Nanobody variants against hydrogenase-4 component J

The target is bacterial hydrogenase-4 component J: MNGDIVFYRLNAKIMERDGDIPADAKQVIYYSLAIGHHVGVFDCFKPVLRCSGDFYQRLVTALPEGEARRKLDGIHRFGEITIDRSHTELLGAAIDQVSPALDSESADWLRELGTSLAAIEAEPAIYLMGRRL

The starting nanobody, numbered sequentially along its chain: EVQLVESGGGQVETGGSLRLSCQASGSTFSKYAMAWFRQRPGKEREFVATISSIDGSTTYGSSVKGRFTISRDNAKSTVYLQMNSLKPEDTAVYYCYAERLVDVSWGQGTQVTVSS

The predicted pose of the binder on its target:
């Protein structure tokens, strides 16, 4: 897998959450999300997670076989994935299960993903968009 | 946040068996992945076994696979480690571990000593 993998933390109510989005990007993002166009809008944000494609593939392979692995492997198949409240329990359980057995770099990366999952559970308007650069 | 208390440690002869228990209190136990770690004298803490919060699937360290069994009872908020065919190299302090997203907890440990 070539190229870096990035995850962005977004808010479905973007006009109500000003601190994470540059002011000059807000109208473009709002319009793009409202009509389902995502082209270019994610390049305006700083990712909350980033790693090499090879590292990401090792993490995906380390997850238990099942729906959590298939969801994260979706970046390979589709180029991008969305993670929202409907995914947090499944992904969280898989991360929690494997993190104790992993090297510290891998475990820390997965726990940082867990931080975003916890944020989604606390505020359902938050979601993640993962993509390959 | 969850608090964890291990019990069931002790001294046993090579080839013997012990069952460790870990009682959880505080937060909702059923949402936590549970694990056992151990620390041998002079060594770093090492992974022994995990059990999933969702489907109860398990993973074992290679040195204990086939001899140790992790299980959980959500009604009792308890995780167990059945240790069979014990060897002197299994001598360690055994720690209970719980993880739910950013929430991680460790027990205080219970000593297991396997004599020759």
């Amino acid at each position: 897998m070539n190229g870096d993998i990035v995850f962005y933390r977004l808010n479905a109510k973007i006009m109500e959450r000003d601190g994470d989005i540059p002011a000059d990007a807000k109208q473009v993002i709002y319009y793009s999300l409202a009509i389902g166009h995502h082209v270019g809008v994610f390049d305006c944000f700083k990712p909350v997670l980033r790693c090499s494609g090879d590292f990401y593939q090792r993490l995906v392979t380390a997850l238990p076989e099942g729906e959590a692995r298939r969801k994260l492997d979706g970046i390979h198949r589709f180029g991008e994935i969305t993670i929202d409240r409907s995914h947090t329990e499944l992904l969280g359980a898989a991360i929690d299960q494997v993190s104790p057995a992993l090297d510290s770099e891998s475990a820390d990366w997965l726990r940082e993903l867990g931080t975003s999952l916890a944020a989604i559970e606390a505020e359902p308007a938050i979601y993640l968009m993962g993509r390959r650069l | 946040e969850v608090q964890l208390v291990e019990s069931g440690g002790g001294q046993v002869e090579t080839g013997g068996s012990l069952r460790l228990s870990c009682q959880a209190s505080g937060s909702t136990f059923s949402k936590y992945a549970m694990a056992w770690f151990r620390q041998r004298p002079g060594k770093e803490r090492e992974f022994v076994a995990t059990i999933s919060s969702i489907d109860g699937s398990t993973t074992y360290g290679s040195s204990v696979k086939g001899r140790f069994t992790i299980s959980r009872d959500n009604a009792k908020s308890t995780v167990y480690l059945q240790m069979n065919s014990l060897k002197p190299e299994d001598t360690a302090v055994y720690y209970c571990y719980a993880e739910r997203l950013v929430d991680v907890s460790w027990g205080q440990g219970t000593q297991v000593t396997v004599s020759s």

All structures and effects on binding described here come from computational prediction, not from experiments.

The first variant is S52F, replacing a CDR2 serine that rests against the target's Q97. Predicted affinity is much lower than for the starting design, which remains the incumbent, the best design so far. The model cannot place the variant reliably, perhaps because a phenyl ring needs more room than the serine's site offers.

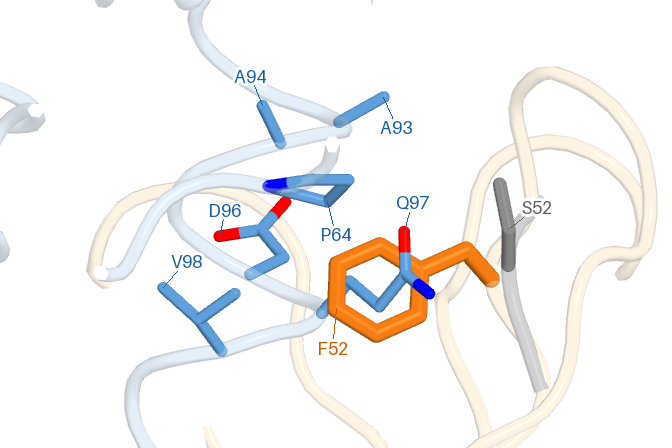
S52F overlaid on the incumbent's pose near target A93, D96 and Q97, with the old side chain gray, the new one orange and target residues blue. Throughout, dashed lines are the polar contacts of just the one model drawn; a bond that most other predictions lack is treated as absent in the text.

S52Y puts tyrosine in place of the same serine beside target Q97. This is a large predicted loss, with no dependable binding geometry. Tyrosine retains a hydroxyl, so bulk is the likelier problem shared by the two aromatic swaps.

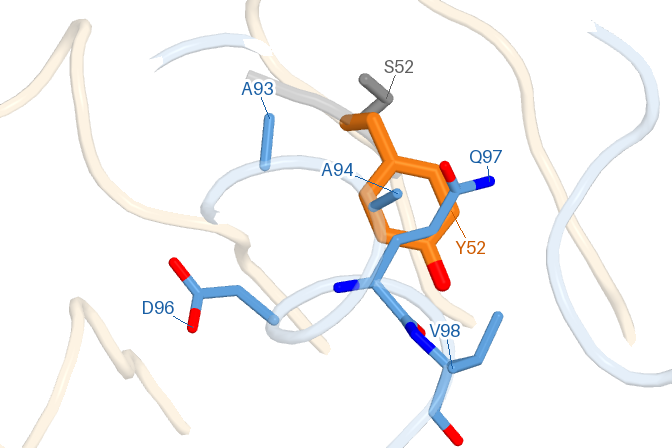
S52Y overlaid on the incumbent's pose near target A93, D96 and Q97.

V102P changes a CDR3 valine that lies against target T115. The variant comes out ahead in the prediction and becomes the incumbent. Proline still touches T115, but its neighbors shift. The binder's E99 trades its salt bridge with target R111 for contacts with S99 and P100, binder Y97 loses its hydrogen bond to R111, and binder L101 leaves target L117 and reaches I95. Proline's backbone restraint may favor a useful loop shape.

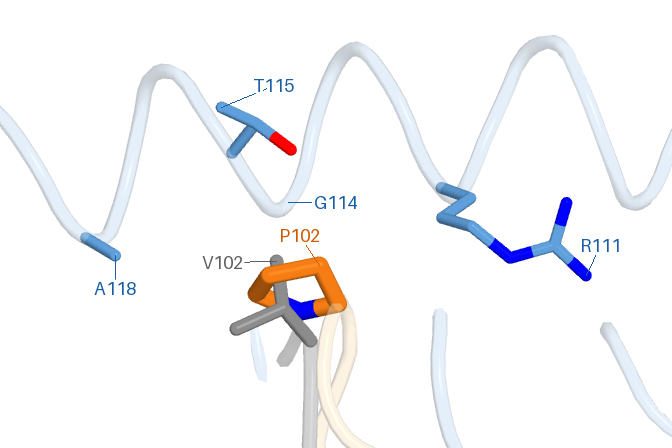
V102P beside target R111, G114, T115 and A118.

E99Q neutralizes a CDR3 glutamate that hydrogen-bonds to target S99 and touches P100 and the similarly charged D96. Predicted affinity is essentially unchanged, and the swap is not kept. Glutamine donates a hydrogen bond to D96 but loses the one to S99, so the exchange may simply cancel out.

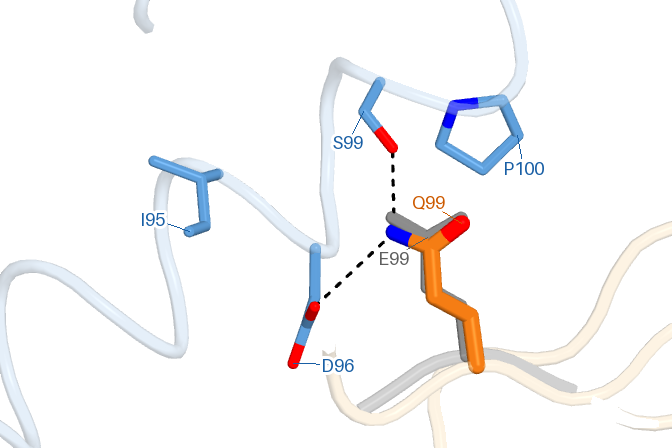
E99Q beside target D96, S99 and P100.

Y97I replaces the CDR3 tyrosine that sits against target P100. The swap is expected to reduce affinity sharply, and no credible complex emerges. Aromatic faces pack well on proline rings, and the shorter, branched isoleucine probably cannot supply that surface.

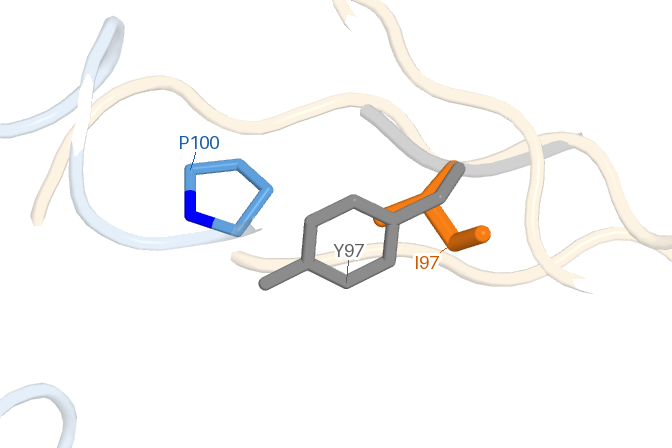
Y97I overlaid on the incumbent's pose near target P100.

L101F enlarges a CDR3 leucine that nestles against target I95, L110 and R111 while its backbone hydrogen-bonds to D96. The predicted effect is strongly negative, leaving the binder's placement uncertain. Both residues are hydrophobic, which suggests that the site selects for shape and has trouble accommodating a rigid ring.

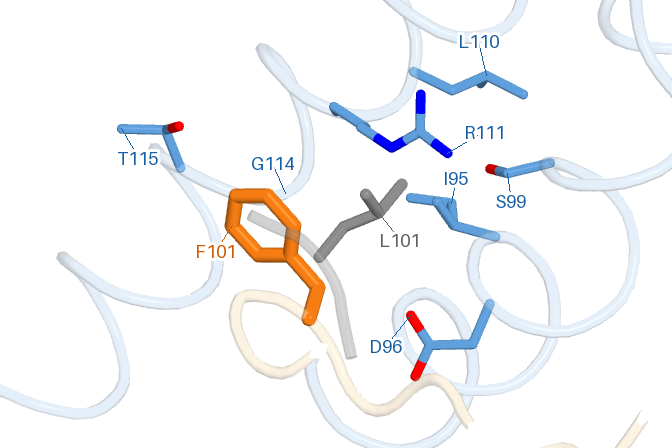
L101F among target I95, D96, L110 and R111.

A33R+P102H alters a CDR1 alanine touching target D96 and the CDR3 proline touching T115. The pair comes out far behind in the prediction, without a settled pose. Arginine could in principle pair with D96, but may be too long for a spot that alanine already fills. The histidine could also be responsible.

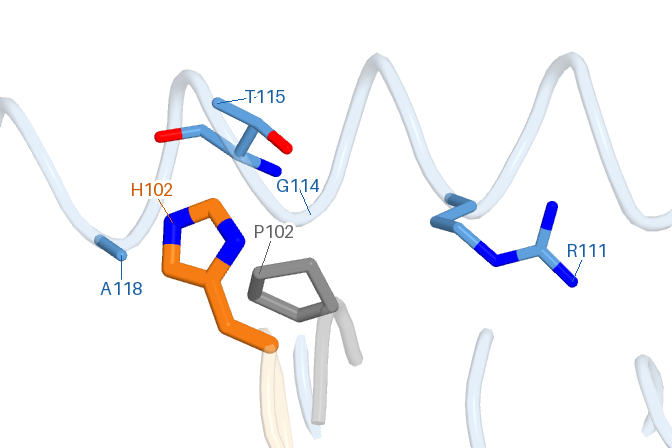
The P102H swap of A33R+P102H, overlaid on the incumbent's pose near target R111, T115 and A118.

L101K+P102D puts charges in place of the binder's leucine, which contacts target I95, L110 and R111, and its proline at T115. Predicted affinity is far lower, and the model finds no convincing arrangement. Burying lysine in a hydrophobic site is plausibly costly, though the aspartate's share cannot be separated.

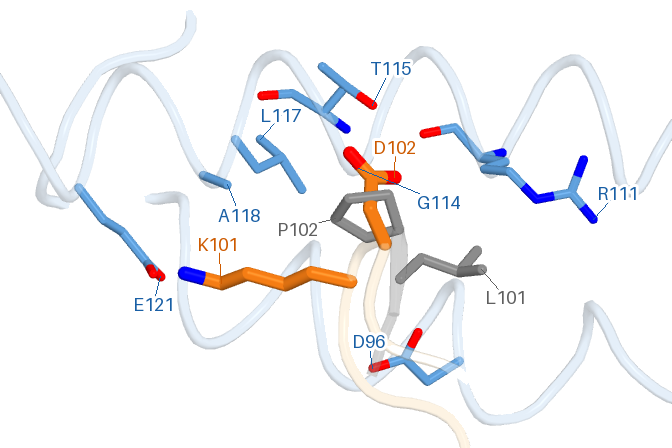
L101K+P102D overlaid on the incumbent's pose near target D96, R111, T115 and L117.

S57F+P102Y replaces a CDR2 serine that hydrogen-bonds to target Q97, along with the proline on T115. The result is a large predicted loss with no trustworthy pose. Phenylalanine cannot make the serine's hydrogen bond, and either ring might crowd the interface, so neither swap can be singled out.

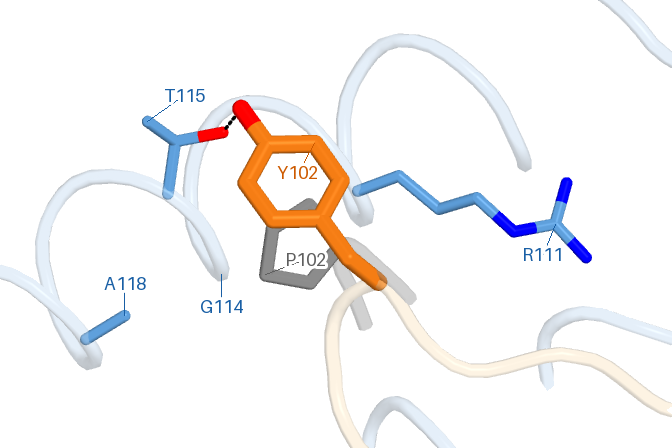
The P102Y swap of S57F+P102Y beside target R111, T115 and A118.

T58A+P102S changes a CDR2 threonine that has no lasting target contact and the proline on target T115. Predicted affinity is higher, and both swaps pass into the new incumbent. The binder's A58 stays clear of the target, while its S102 hydrogen-bonds to T115. Binder Y97 and E99 regain their polar links to target R111, as E99 lets go of S99 and P100 and binder L101 leaves I95. The added polar contacts may help, but the gain belongs to the pair.

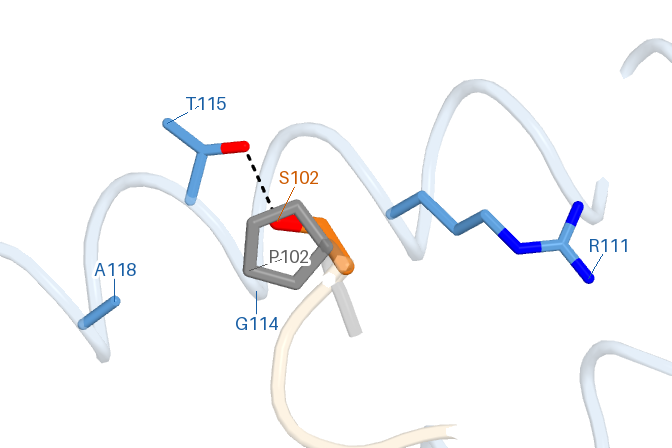
The P102S swap of T58A+P102S beside target R111, T115 and A118.

R100N removes the CDR3 arginine that forms a salt bridge with target E121. This is expected to reduce affinity greatly. The nanobody adopts a different pose, in which the asparagine only grazes target K71 and H87. A short, neutral side chain cannot replace the charge pair, which probably helps fix the binder's orientation.

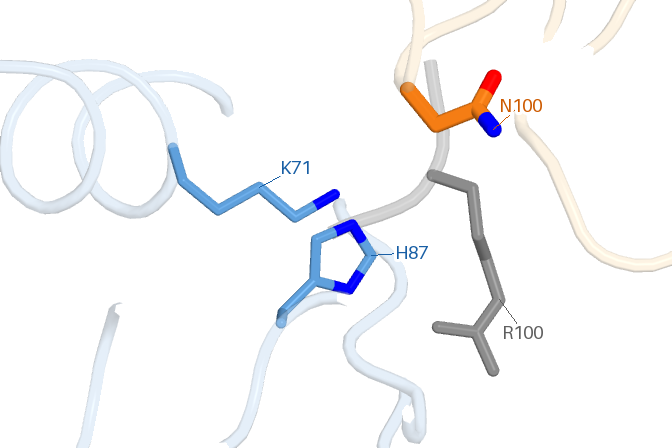
R100N near target K71 and H87, with the incumbent overlaid on the variant's pose.

I54Y exchanges a CDR2 isoleucine lying on target A93. The variant comes out level in the prediction, so the incumbent stands. Tyrosine keeps the A93 contact and also reaches L90, suggesting that this position has room to spare but little to gain from filling it.

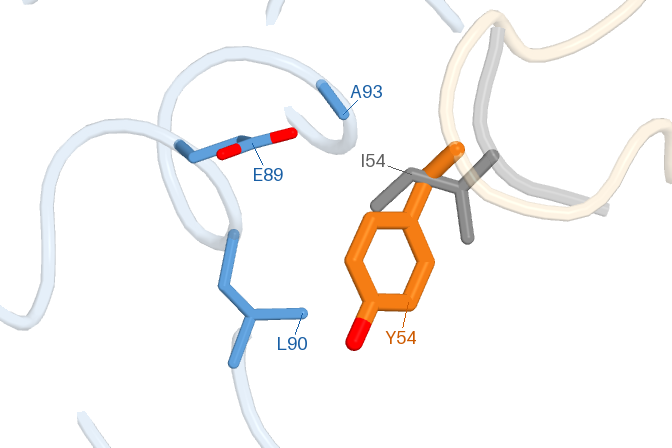
I54Y beside target E89, L90 and A93.

A35Q lengthens a CDR1 alanine that touches target P100. Predicted affinity is much lower, with no reliable docking. The binder's F37, F47 and Y97 gather around the same proline in the starting design, so a long polar side chain probably finds little space there.

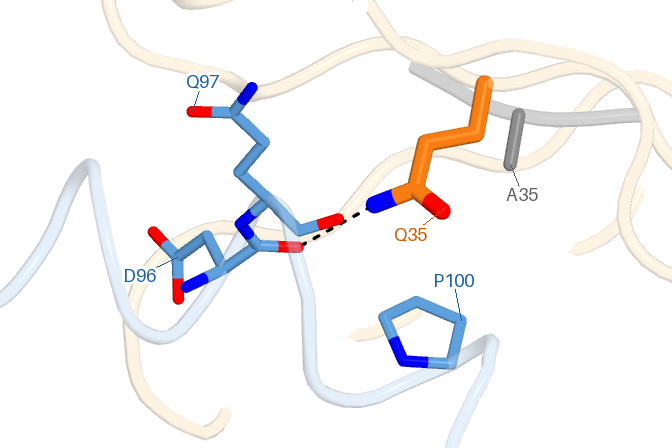
A35Q beside target D96, Q97 and P100.

G56N adds a side chain to a CDR2 glycine that makes no consistent target contact. The predicted effect is neutral, and glycine stays. Asparagine does not engage the target either, which likely explains the indifference.

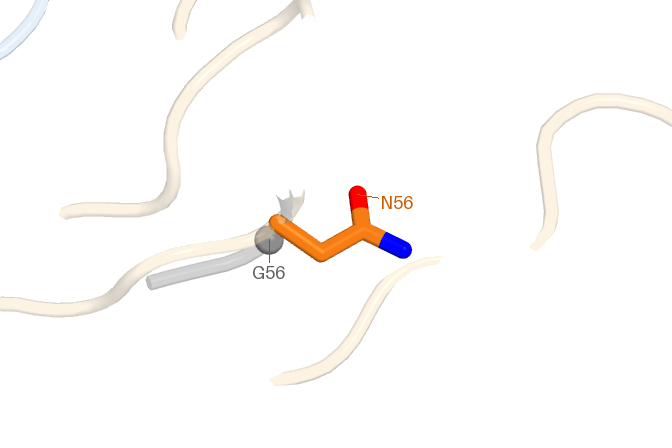
G56N, with no target residue near enough to be drawn.

E99P+S102V replaces the binder's glutamate, which touches target D96 and pairs with R111, and the serine hydrogen-bonded to T115. The variant falls far behind in the prediction and has no well-defined pose. Neither new side chain can make those polar contacts. The starting design accommodates valine at 102, so distortion of CDR3 by proline is a reasonable suspicion, though that swap is not tried alone.

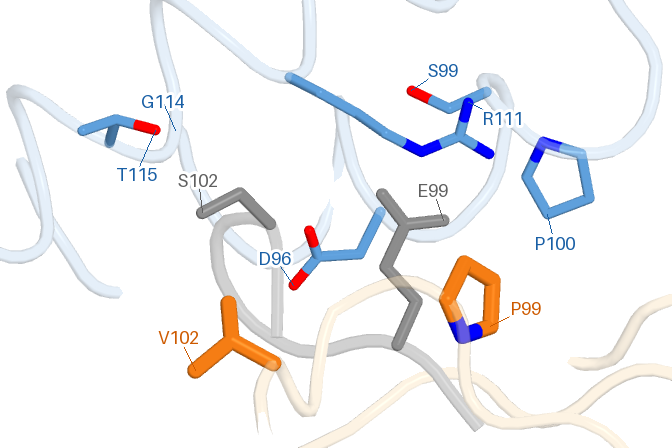
E99P+S102V overlaid on the incumbent's pose near target D96, R111 and T115.

A33S adds a hydroxyl to the CDR1 alanine against target D96. The predicted effect is negative, and alanine is retained. Serine touches D96 without hydrogen-bonding to it, and the binder's S102 loses its hydrogen bond to target T115. Covering a hydroxyl without giving it a partner may account for the cost.

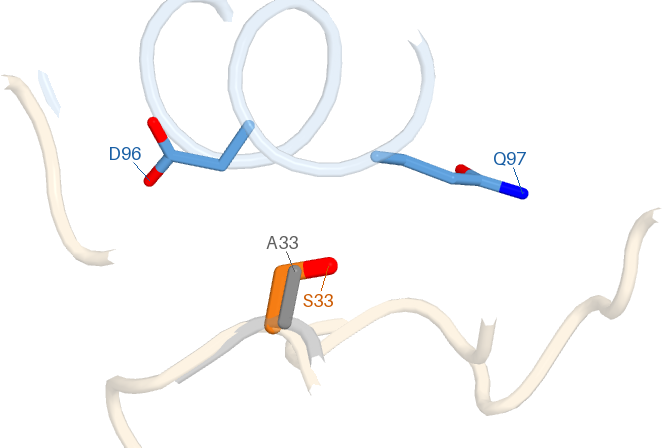
A33S beside target D96 and Q97.

E99I puts a hydrophobic residue in place of the binder's glutamate, which sits close to the negative D96 of the target and forms a salt bridge with R111. The swap is expected to enhance affinity, and the variant becomes the incumbent. Isoleucine packs against D96, while the salt bridge disappears, as do the hydrogen bonds from binder Y97 to R111 and binder S102 to T115. Relief of charge repulsion may contribute, but glutamine brought no gain in an earlier background, so compact nonpolar packing probably matters too.

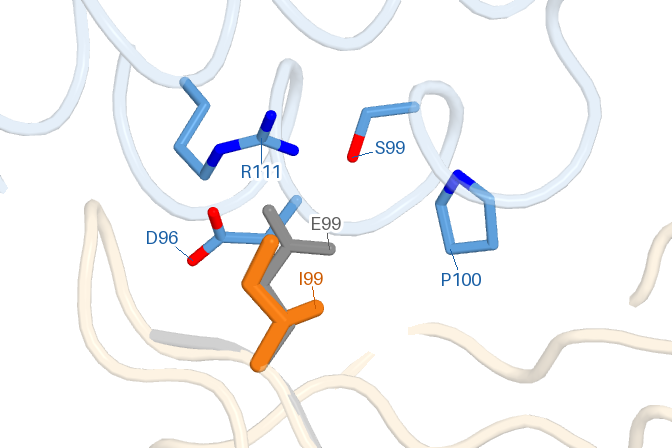
E99I beside target D96, S99, P100 and R111.

S102P returns proline to the CDR3 position where serine now simply rests on target T115. Predicted affinity is about the same, so serine stays. Proline touches R111, G114 and T115, and the binder's T50, I99 and L101 pick up target Q97, P100 and I95, respectively. L101 also gives up G92, G114 and L117, so the two packing arrangements seem roughly equivalent. This cautions against crediting serine alone for the earlier gain from T58A+P102S.

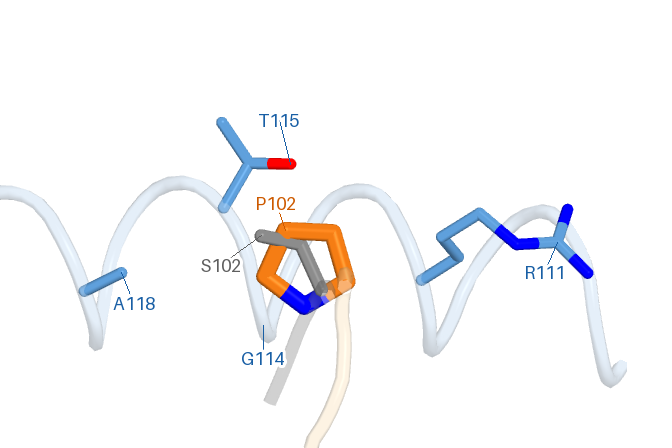
S102P beside target R111, G114, T115 and A118.

The best design overall carries T58A+E99I+V102S, with a confidently modelled interface and much higher predicted affinity than the start: EVQLVESGGGQVETGGSLRLSCQASGSTFSKYAMAWFRQRPGKEREFVATISSIDGSATYGSSVKGRFTISRDNAKSTVYLQMNSLKPEDTAVYYCYAIRLSDVSWGQGTQVTVSS

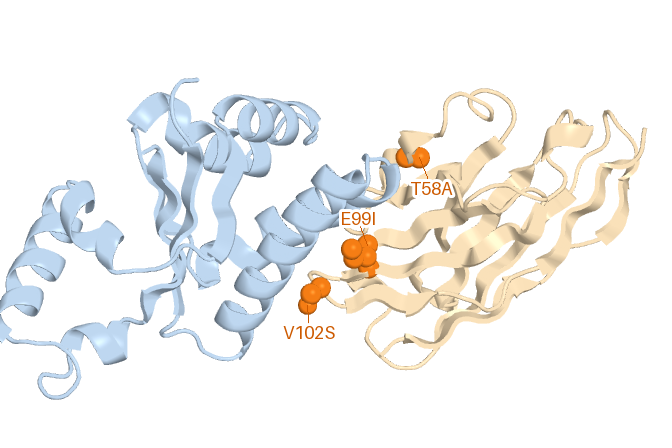
The final complex, with the target pale blue, the binder pale orange and side chains that differ from the start as orange spheres.

On this helical face of the target, the predictions favor a binder that encloses P100 and fits closely along D96 and Q97. The binder's F37, F47, T50, Y97 and A35 surround the target's proline, with an aromatic preferred at 97 and a small residue at 35. Alanine at binder position 33 and isoleucine at 99 suit target D96, while binder S52 and S57 meet Q97 with small polar side chains. In CDR3, the predictions favor arginine at 100 to pair with target E121, and leucine at 101 to lie against G92, G114, L117 and A118 while its backbone hydrogen-bonds to D96.

Serine or proline serves at binder position 102 beside target T115, and positions 54 and 56 tolerate the swaps tried without predicted benefit. Polar links to target R111 appear dispensable. The predictions argue against rings at binder positions 52 and 101, polar replacements for the alanines at 33 and 35, and giving up Y97 or R100. Lysine at 101, proline at 99, phenylalanine at 57 and large or acidic residues at 102 also warrant caution, although the evidence against them comes only from paired swaps.